Researcher: A phenylalanine on a loop, flanked by leucines and glutamates, marks this site on the chemotaxis phosphatase CheX-like domain-containing protein from Campylobacterales. The binder is a nanobody.

Target: MKEAVIQATENFCSTILCEVPQKASELGSYFYGSAIALIENEMEHTWYLFFEKKVLDEIALNLLFEENLCEEDLDDLLKEIANQIIGSAKVILEEKYPHNDYHLSVPEFMGNVATPFPIALQETQHYQIKNSTFVIAK

Starting nanobody: EVQLVESGGGLVQPGGSLTLSCAASGFTLSDFQPAWYRQAPGKKRELVAGISVRGRIYYMDSVKGRFTISRDNAKNSVYLQMNSLRAEDTAVYYCAALGFDPDIILYWGQGTLVTVSS

The two are predicted to dock like this:
Amino acid sequence: MKEAVIQATENFCSTILCEVPQKASELGSYFYGSAIALIENEMEHTWYLFFEKKVLDEIALNLLFEENLCEEDLDDLLKEIANQIIGSAKVILEEKYPHNDYHLSVPEFMGNVATPFPIALQETQHYQIKNSTFVIAK
Amino acid sequence: EVQLVESGGGLVQPGGSLTLSCAASGFTLSDFQPAWYRQAPGKKRELVAGISVRGRIYYMDSVKGRFTISRDNAKNSVYLQMNSLRAEDTAVYYCAALGFDPDIILYWGQGTLVTVSS
């Protein structure tokens, strides 16, 4: 599952941002977060997506051609990003494992989240785009 | 077969004008977000102008007031009118169409070269 999420993340960044995400050595301090469950054969795998504001601003520009996001726009944007990345991972997994049953939960907005994250995370991926960071984790 | 085909690129003097055209085939462009990107030698591809699904028009700061994006849904086409061209506008210009219902689909043209030479 992790490999499919990594591939989906790279595809999203290359498609929307025209950038290959780099491995981050240091994270920023404040993120906006979302969560979405990918259910594999009735087993729930909750994925967390945390983005610094500057990364979200760049995504909003390239995905929606929007500048100057308000708080309400961040909620909708983060839910859409979660759907696109984890939804793409689901498609990759369905192709690889055609006998497995996959579906997604409705994504949830987590608001502003500071490091260290208030949730025990496993399988973390730390990414950098330009001078800003994002995290995708289970 | 899905295609985006750019035309109208070429060599122009500074202060000149060009109109880039992009014809879409194999899909309905009005269901997508059309955009123009450019890539100068040794630089990363950058968004020049776009039309969102909400009808908002975006321009990068360096082209505002000089470039105009438009679409003609009857011709399944998008255009970039480029006026007051500068040497820094020299790039390969790419037509793109972004759809994301339910999945992200991004179509690219092959690009058309614009050279602004003084």

How do they meet?

Modeller: Every structure and outcome here is computed rather than measured. Numbering is sequential along each chain, with no antibody scheme. That phenylalanine, target Phe65, lies against binder Gln33, Ala35, Leu47 and Ser52. The binder's CDR3 loop covers target Phe12, Thr15, Ile16, Leu63 and Gln84. Each trial alters the baseline, the best nanobody so far.

Researcher: Is binding diminished in the Ser52→Arg/Ile104→Arg variant?

Modeller: Yes, predicted binding is greatly diminished. Binder Ser52 rests on target Phe65, and Ile104 on target Phe12, Ile16 and Gln84. The variant has no reliable bound arrangement. Long, charged side chains probably suit these largely nonpolar surfaces poorly, though either substitution could be responsible.

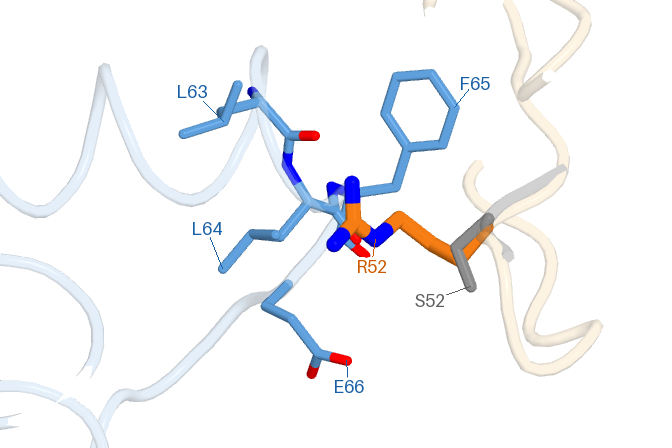
Ser52→Arg laid onto the earlier pose near target Leu63, Leu64, Phe65 and Glu66, with the old side chain gray, the new orange and target residues blue. In every panel, a dashed line is a polar contact in that particular model; some don't hold up in repeat predictions, and the text doesn't count them.

Researcher: With Asp103→Val/Ile104→Leu, would you call the result a stronger or weaker binder?

Modeller: Stronger, by prediction, and it becomes the baseline. Binder Asp103 only grazes target Gln84, whereas valine meets target Val91. Leu104 keeps isoleucine's contacts and adds target Thr15, although binder Ser52 eases away from target Phe65. Broader nonpolar contact may explain the gain, but the substitutions cannot be credited separately.

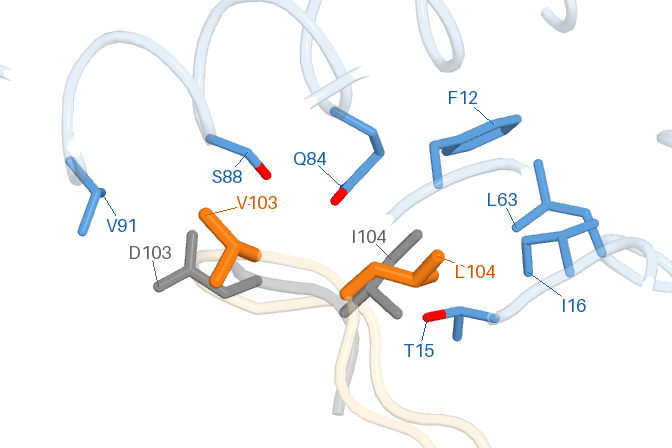
Asp103→Val/Ile104→Leu with target Phe12, Thr15, Ile16, Gln84 and Val91.

Researcher: Gain, loss or no change from Ser52→His/Leu98→Phe?

Modeller: A large predicted loss. Binder Leu98 sits against target Ile16 and Leu63, while Ser52 skims target Leu64 and Phe65. Rings may crowd these spots, but the variant cannot be placed with enough certainty to tell.

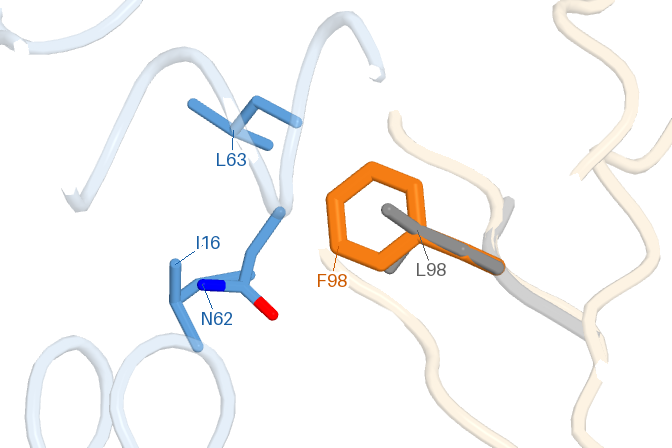
Leu98→Phe with target Ile16, Asn62 and Leu63.

Researcher: Does Pro34→Leu/Leu98→Trp bring about stronger binding than the baseline's?

Modeller: No, modelled binding weakens. Binder position 34 stays marginal to the interface. Trp98 hydrogen-bonds to the backbone of target Leu63 and reaches Phe65, but leaves Ile16. Binder Gln33 loses its own hold on that backbone and ring, so tryptophan may be displacing a useful neighbour.

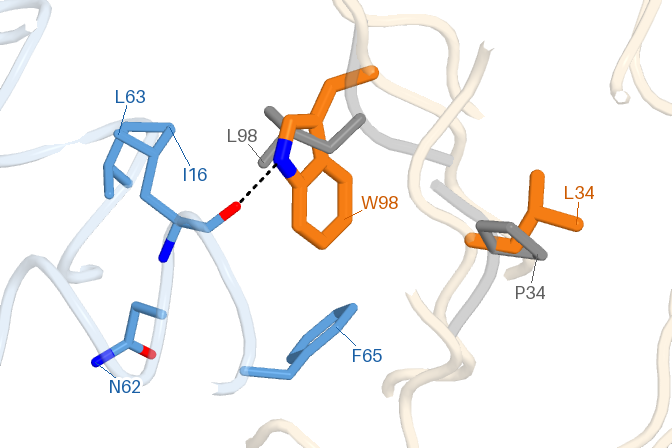
Pro34→Leu/Leu98→Trp with target Ile16, Asn62, Leu63 and Phe65.

Researcher: Is binding diminished with Gly50→Arg/Leu106→Lys?

Modeller: Yes, sharply, in the prediction. Binder Gly50 lies just beside target Phe65, and Leu106 leans on target Thr15. No dependable complex emerges for the variant. Glycine has no side chain, so there may be no room for arginine, though the lysine could also contribute.

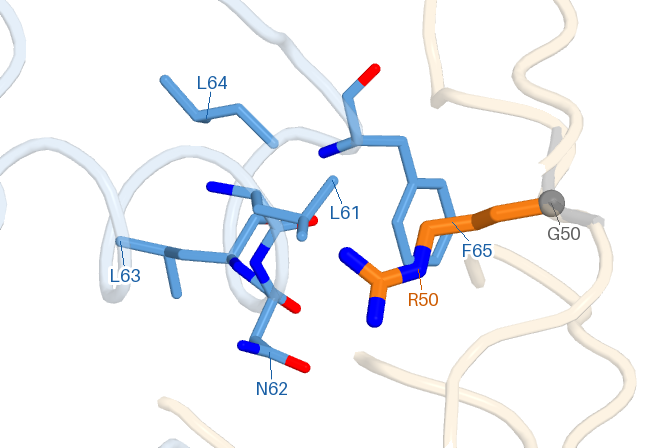
Gly50→Arg laid onto the earlier pose, with target Leu61 through Phe65.

Researcher: Would Ile51→Glu/Leu104→Phe make a stronger or weaker binder?

Modeller: A much weaker one, as computed. Binder Ile51 hardly reaches target Phe65, but Leu104 nestles among target Phe12, Thr15, Ile16 and Gln84. The new contacts are uncertain. Phenylalanine may be too bulky there, or glutamate's charge may unsettle the binder's CDR2 loop.

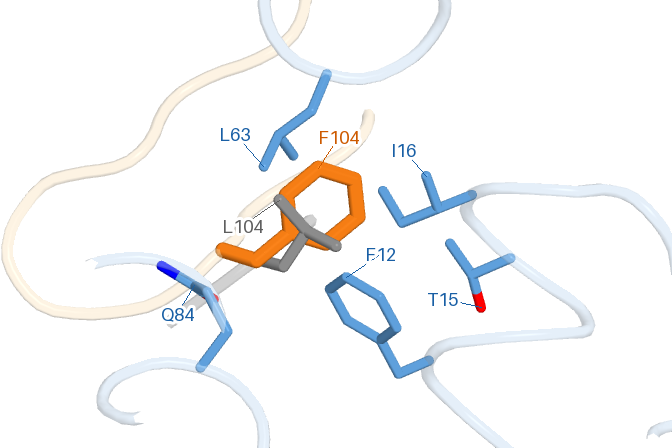
Leu104→Phe with target Phe12, Thr15, Ile16, Leu63 and Gln84.

Researcher: Gain, loss or no change from Gln33→Leu/Leu106→Arg?

Modeller: A predicted loss. Binder Leu33 still touches target Phe65, but lacks the amide that bonds to the backbone of target Leu63. Arg106 trades packing on target Thr15 for a hydrogen bond to the backbone of target Asn62, and binder Leu104 stops packing against target Gln84. The new bond apparently fails to compensate.

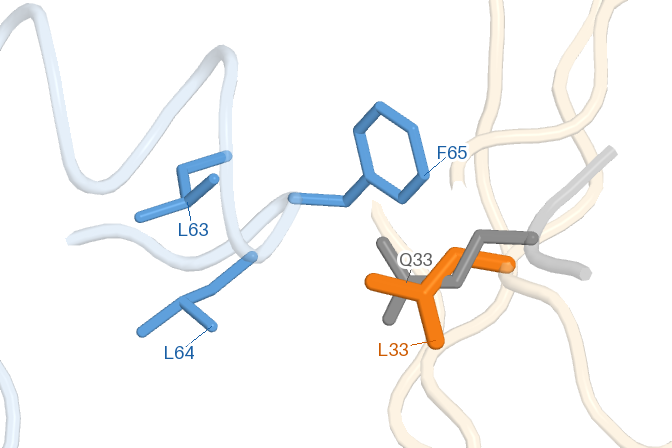
Gln33→Leu with target Leu63, Leu64 and Phe65.

Researcher: Does Pro34→Leu/Tyr58→Phe strengthen binding over the baseline?

Modeller: No, predicted binding weakens greatly. Binder Phe58 keeps tyrosine's contacts with target Leu61, Phe65 and Glu67, and position 34 remains peripheral, so local contacts do not explain it. Elsewhere some contacts form, but binder Ala35 leaves target Phe65 and binder Leu47 leaves target Leu61, suggesting a shifted fit.

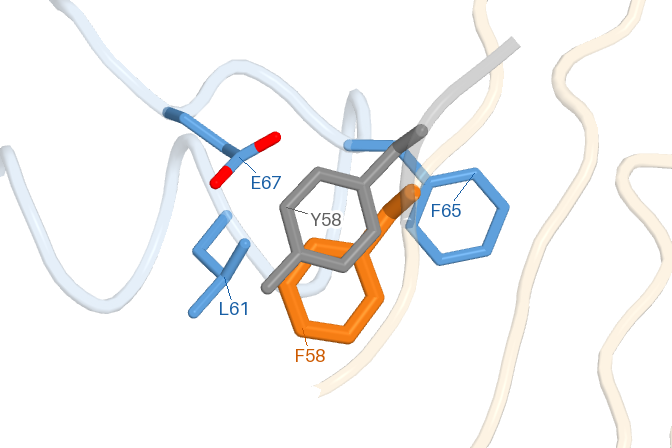
Tyr58→Phe with target Leu61, Phe65 and Glu67.

Researcher: Is binding diminished in the Tyr58→Met/Leu104→Thr variant?

Modeller: Yes, it is expected to fall steeply. The variant has no trustworthy placement. Methionine removes the ring lying against target Leu61, Phe65 and Glu67, while threonine offers target Phe12 and Ile16 a shorter, more polar partner. Both patches plausibly suffer.

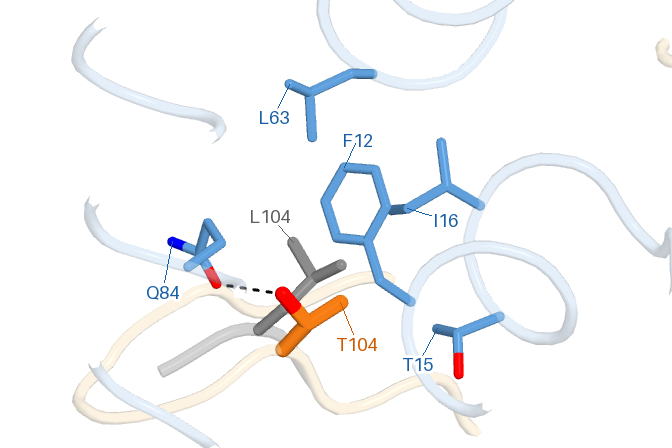
Leu104→Thr with target Phe12, Thr15, Ile16, Leu63 and Gln84.

Researcher: With Phe100→Arg/Asp101→Gly, is the binder stronger or weaker?

Modeller: Stronger in the prediction, and both substitutions carry forward. Binder Arg100 lies on target Leu63 as phenylalanine does, and adds a salt bridge to target Glu80. Asp101 has no lasting contact, but Gly101 takes over the backbone hydrogen bond to target Gln84 from position 100. Arginine's long stem and charged tip seem suited to this mixed surface, and glycine may let the loop adjust.

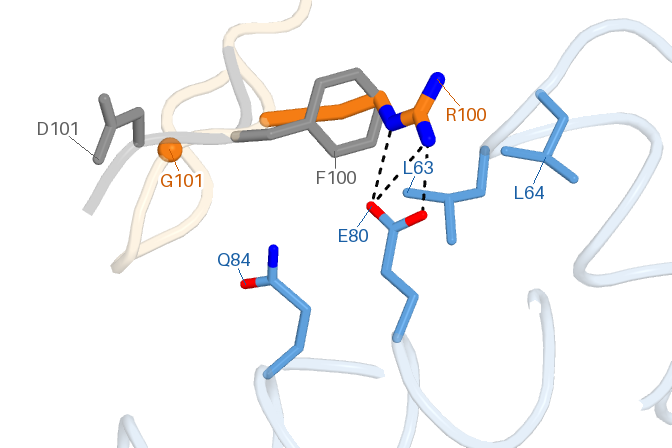
Phe100→Arg/Asp101→Gly with target Leu63, Leu64, Glu80 and Gln84.

Researcher: Gain, loss or no change from Tyr58→Ile/Tyr59→Phe/Leu98→Phe?

Modeller: A large computed loss. Binder Tyr59 makes no consistent contact, so suspicion falls on losing Tyr58's ring beside target Phe65, or enlarging Leu98 against target Ile16 and Leu63. Without a credible bound structure, that remains an inference.

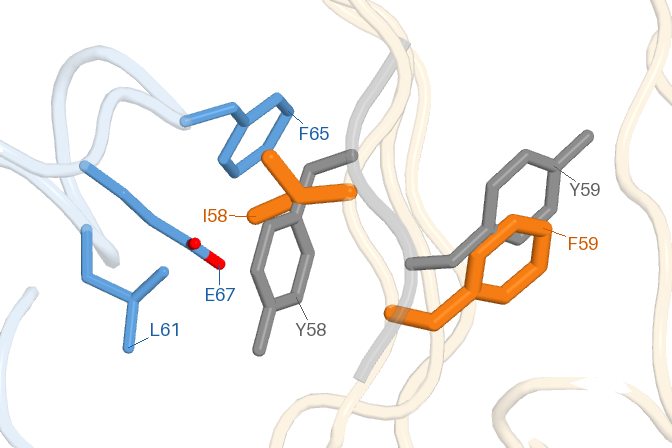
Tyr58→Ile/Tyr59→Phe with target Leu61, Phe65 and Glu67.

Researcher: Does Val53→Pro/Gly99→Tyr/Leu106→Asn bring about stronger binding?

Modeller: Yes, stronger binding is predicted, making this the baseline. Binder Asn106 replaces leucine's packing on target Thr15 with a hydrogen bond to its backbone. Hydrogen bonds also appear from binder Tyr37 to target Asn62 and from binder Tyr58 to target Glu67. Positions 53 and 99 have no stable target contact before or after, but might help by shaping their loops.

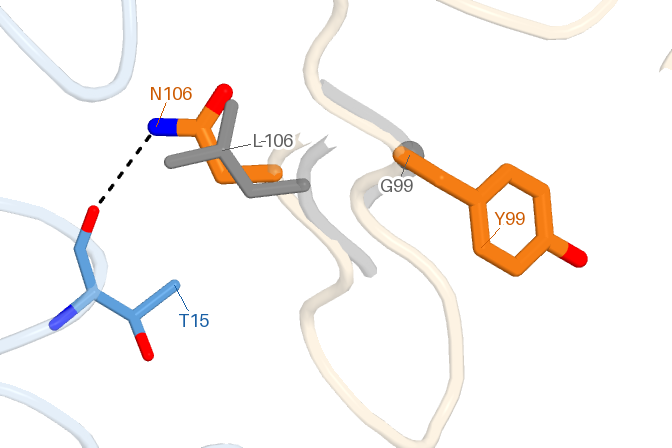
Gly99→Tyr/Leu106→Asn with target Thr15.

Researcher: Is binding diminished with Arg100→Tyr/Leu104→Ile/Asn106→Gln?

Modeller: Yes, modelled binding is diminished. Binder Tyr100 touches target Leu63, Leu64 and Glu80 but cannot form the salt bridge. Ile104 loses target Phe12, and the longer Gln106 loses the bond to target Thr15. A new salt bridge from binder Lys44 to target Glu19 seems insufficient to offset these losses.

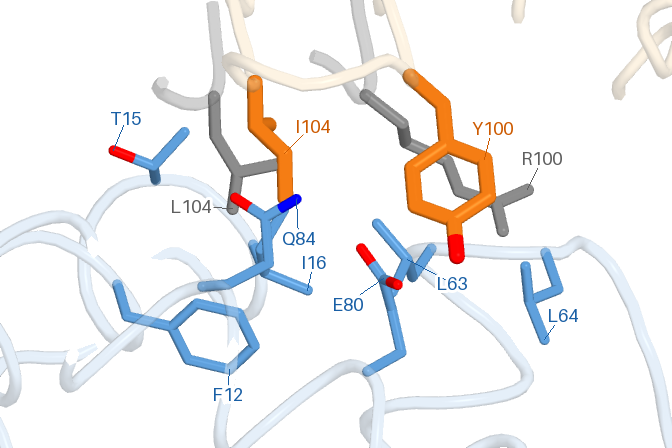
Arg100→Tyr/Leu104→Ile with target Phe12, Ile16, Leu63, Leu64, Glu80 and Gln84.

Researcher: Would you call Gln33→Tyr/Pro34→Met a stronger or weaker binder?

Modeller: Far weaker, by prediction. Binder Tyr33 lies against target Leu64 and Phe65 but gives up glutamine's bond to the backbone of target Leu63, while Met34, like proline, only brushes the target. The hydrogen bonds from binder Tyr37 and Tyr58 also disappear. Extra bulk, or losing proline's rigidity, may disturb the fit.

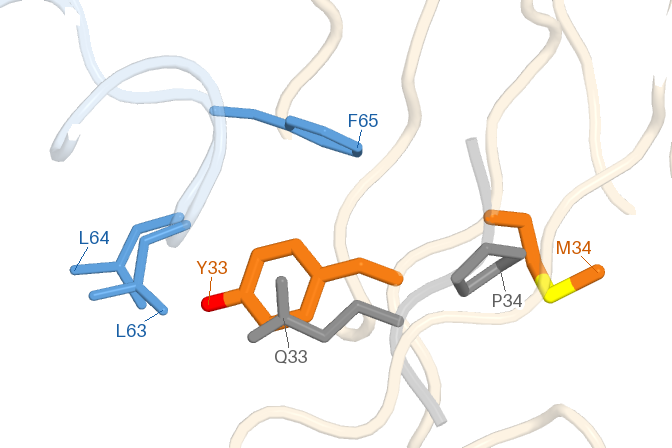
Gln33→Tyr/Pro34→Met with target Leu63, Leu64 and Phe65.

Researcher: Gain, loss or no change from Arg56→Lys/Tyr58→Leu/Leu98→Thr?

Modeller: A predicted loss. Binder Arg56 bonds to the backbone of target Phe65 and pairs with Glu66, whereas lysine holds neither despite its charge. Leu58 loses target Leu61 and the hydrogen bond to Glu67, and Thr98 loses target Ile16 and Leu63. All three replacements are shorter and may lack the reach.

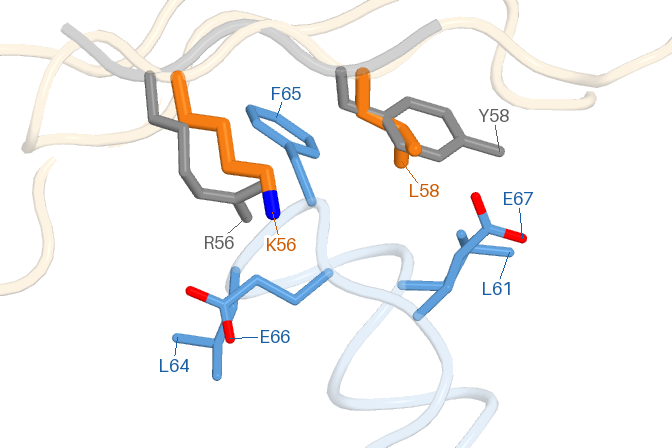
Arg56→Lys/Tyr58→Leu with target Leu61, Phe65, Glu66 and Glu67.

Researcher: Does Ser52→Val/Arg56→Lys/Arg100→Tyr give stronger binding than the baseline?

Modeller: No, computed binding weakens greatly. Binder Val52 meets target Phe65 more fully than serine does. Lys56 here keeps the salt bridge to target Glu66 but loses the backbone bond, and Tyr100 again forfeits the salt bridge to target Glu80. Added packing appears a poor exchange for the arginines' polar contacts.

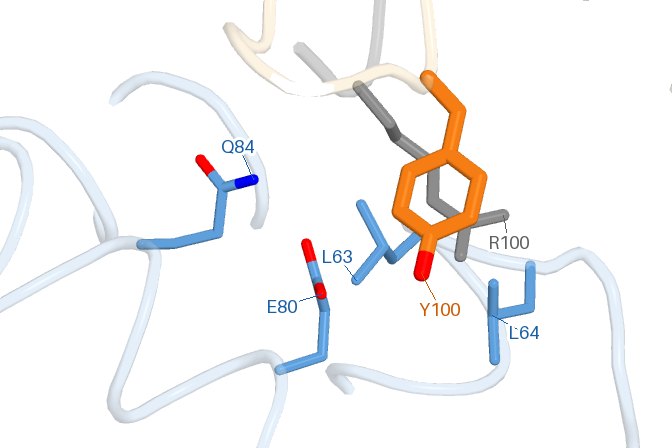
Arg100→Tyr with target Leu63, Leu64, Glu80 and Gln84.

Researcher: Which design ranks best overall?

Modeller: The one carrying Val53→Pro/Gly99→Tyr/Phe100→Arg/Asp101→Gly/Asp103→Val/Ile104→Leu/Leu106→Asn. It is predicted to bind far better than the start, with a confidently modelled interface.

Its sequence: EVQLVESGGGLVQPGGSLTLSCAASGFTLSDFQPAWYRQAPGKKRELVAGISPRGRIYYMDSVKGRFTISRDNAKNSVYLQMNSLRAEDTAVYYCAALYRGPVLINYWGQGTLVTVSS

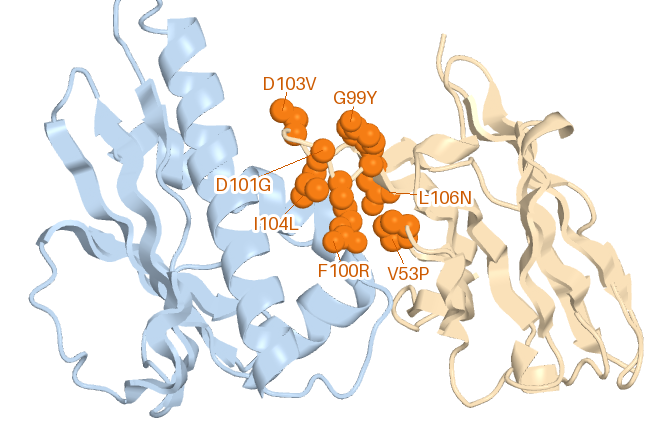
The whole final complex, with the target pale blue, the binder pale orange and side chains that differ from the start as orange spheres.

Researcher: What does this target want from a binder?

Modeller: The predictions favor closely fitted nonpolar contacts edged by specific polar ones, though substitutions come in groups, so individual preferences are inferred. Around target Phe65, they favor binder Gln33 for its bond to the target backbone, Ala35 and Leu47 for packing, and Tyr58 for its ring and hydroxyl, with Tyr37 bonding to target Asn62. Against target Phe12, Ile16 and Leu63, they favor medium-sized aliphatic side chains, namely leucines at binder positions 98 and 104.

At the edges, they favor arginines at binder positions 56 and 100 for target Glu66 and Glu80, a CDR3 backbone that can bond to target Gln84, and a short amide at 106 for target Thr15. They argue against rings at 98 or 104, charge at 104, bulk at 50 or 52, and replacing binder Gln33, Pro34 or Tyr58.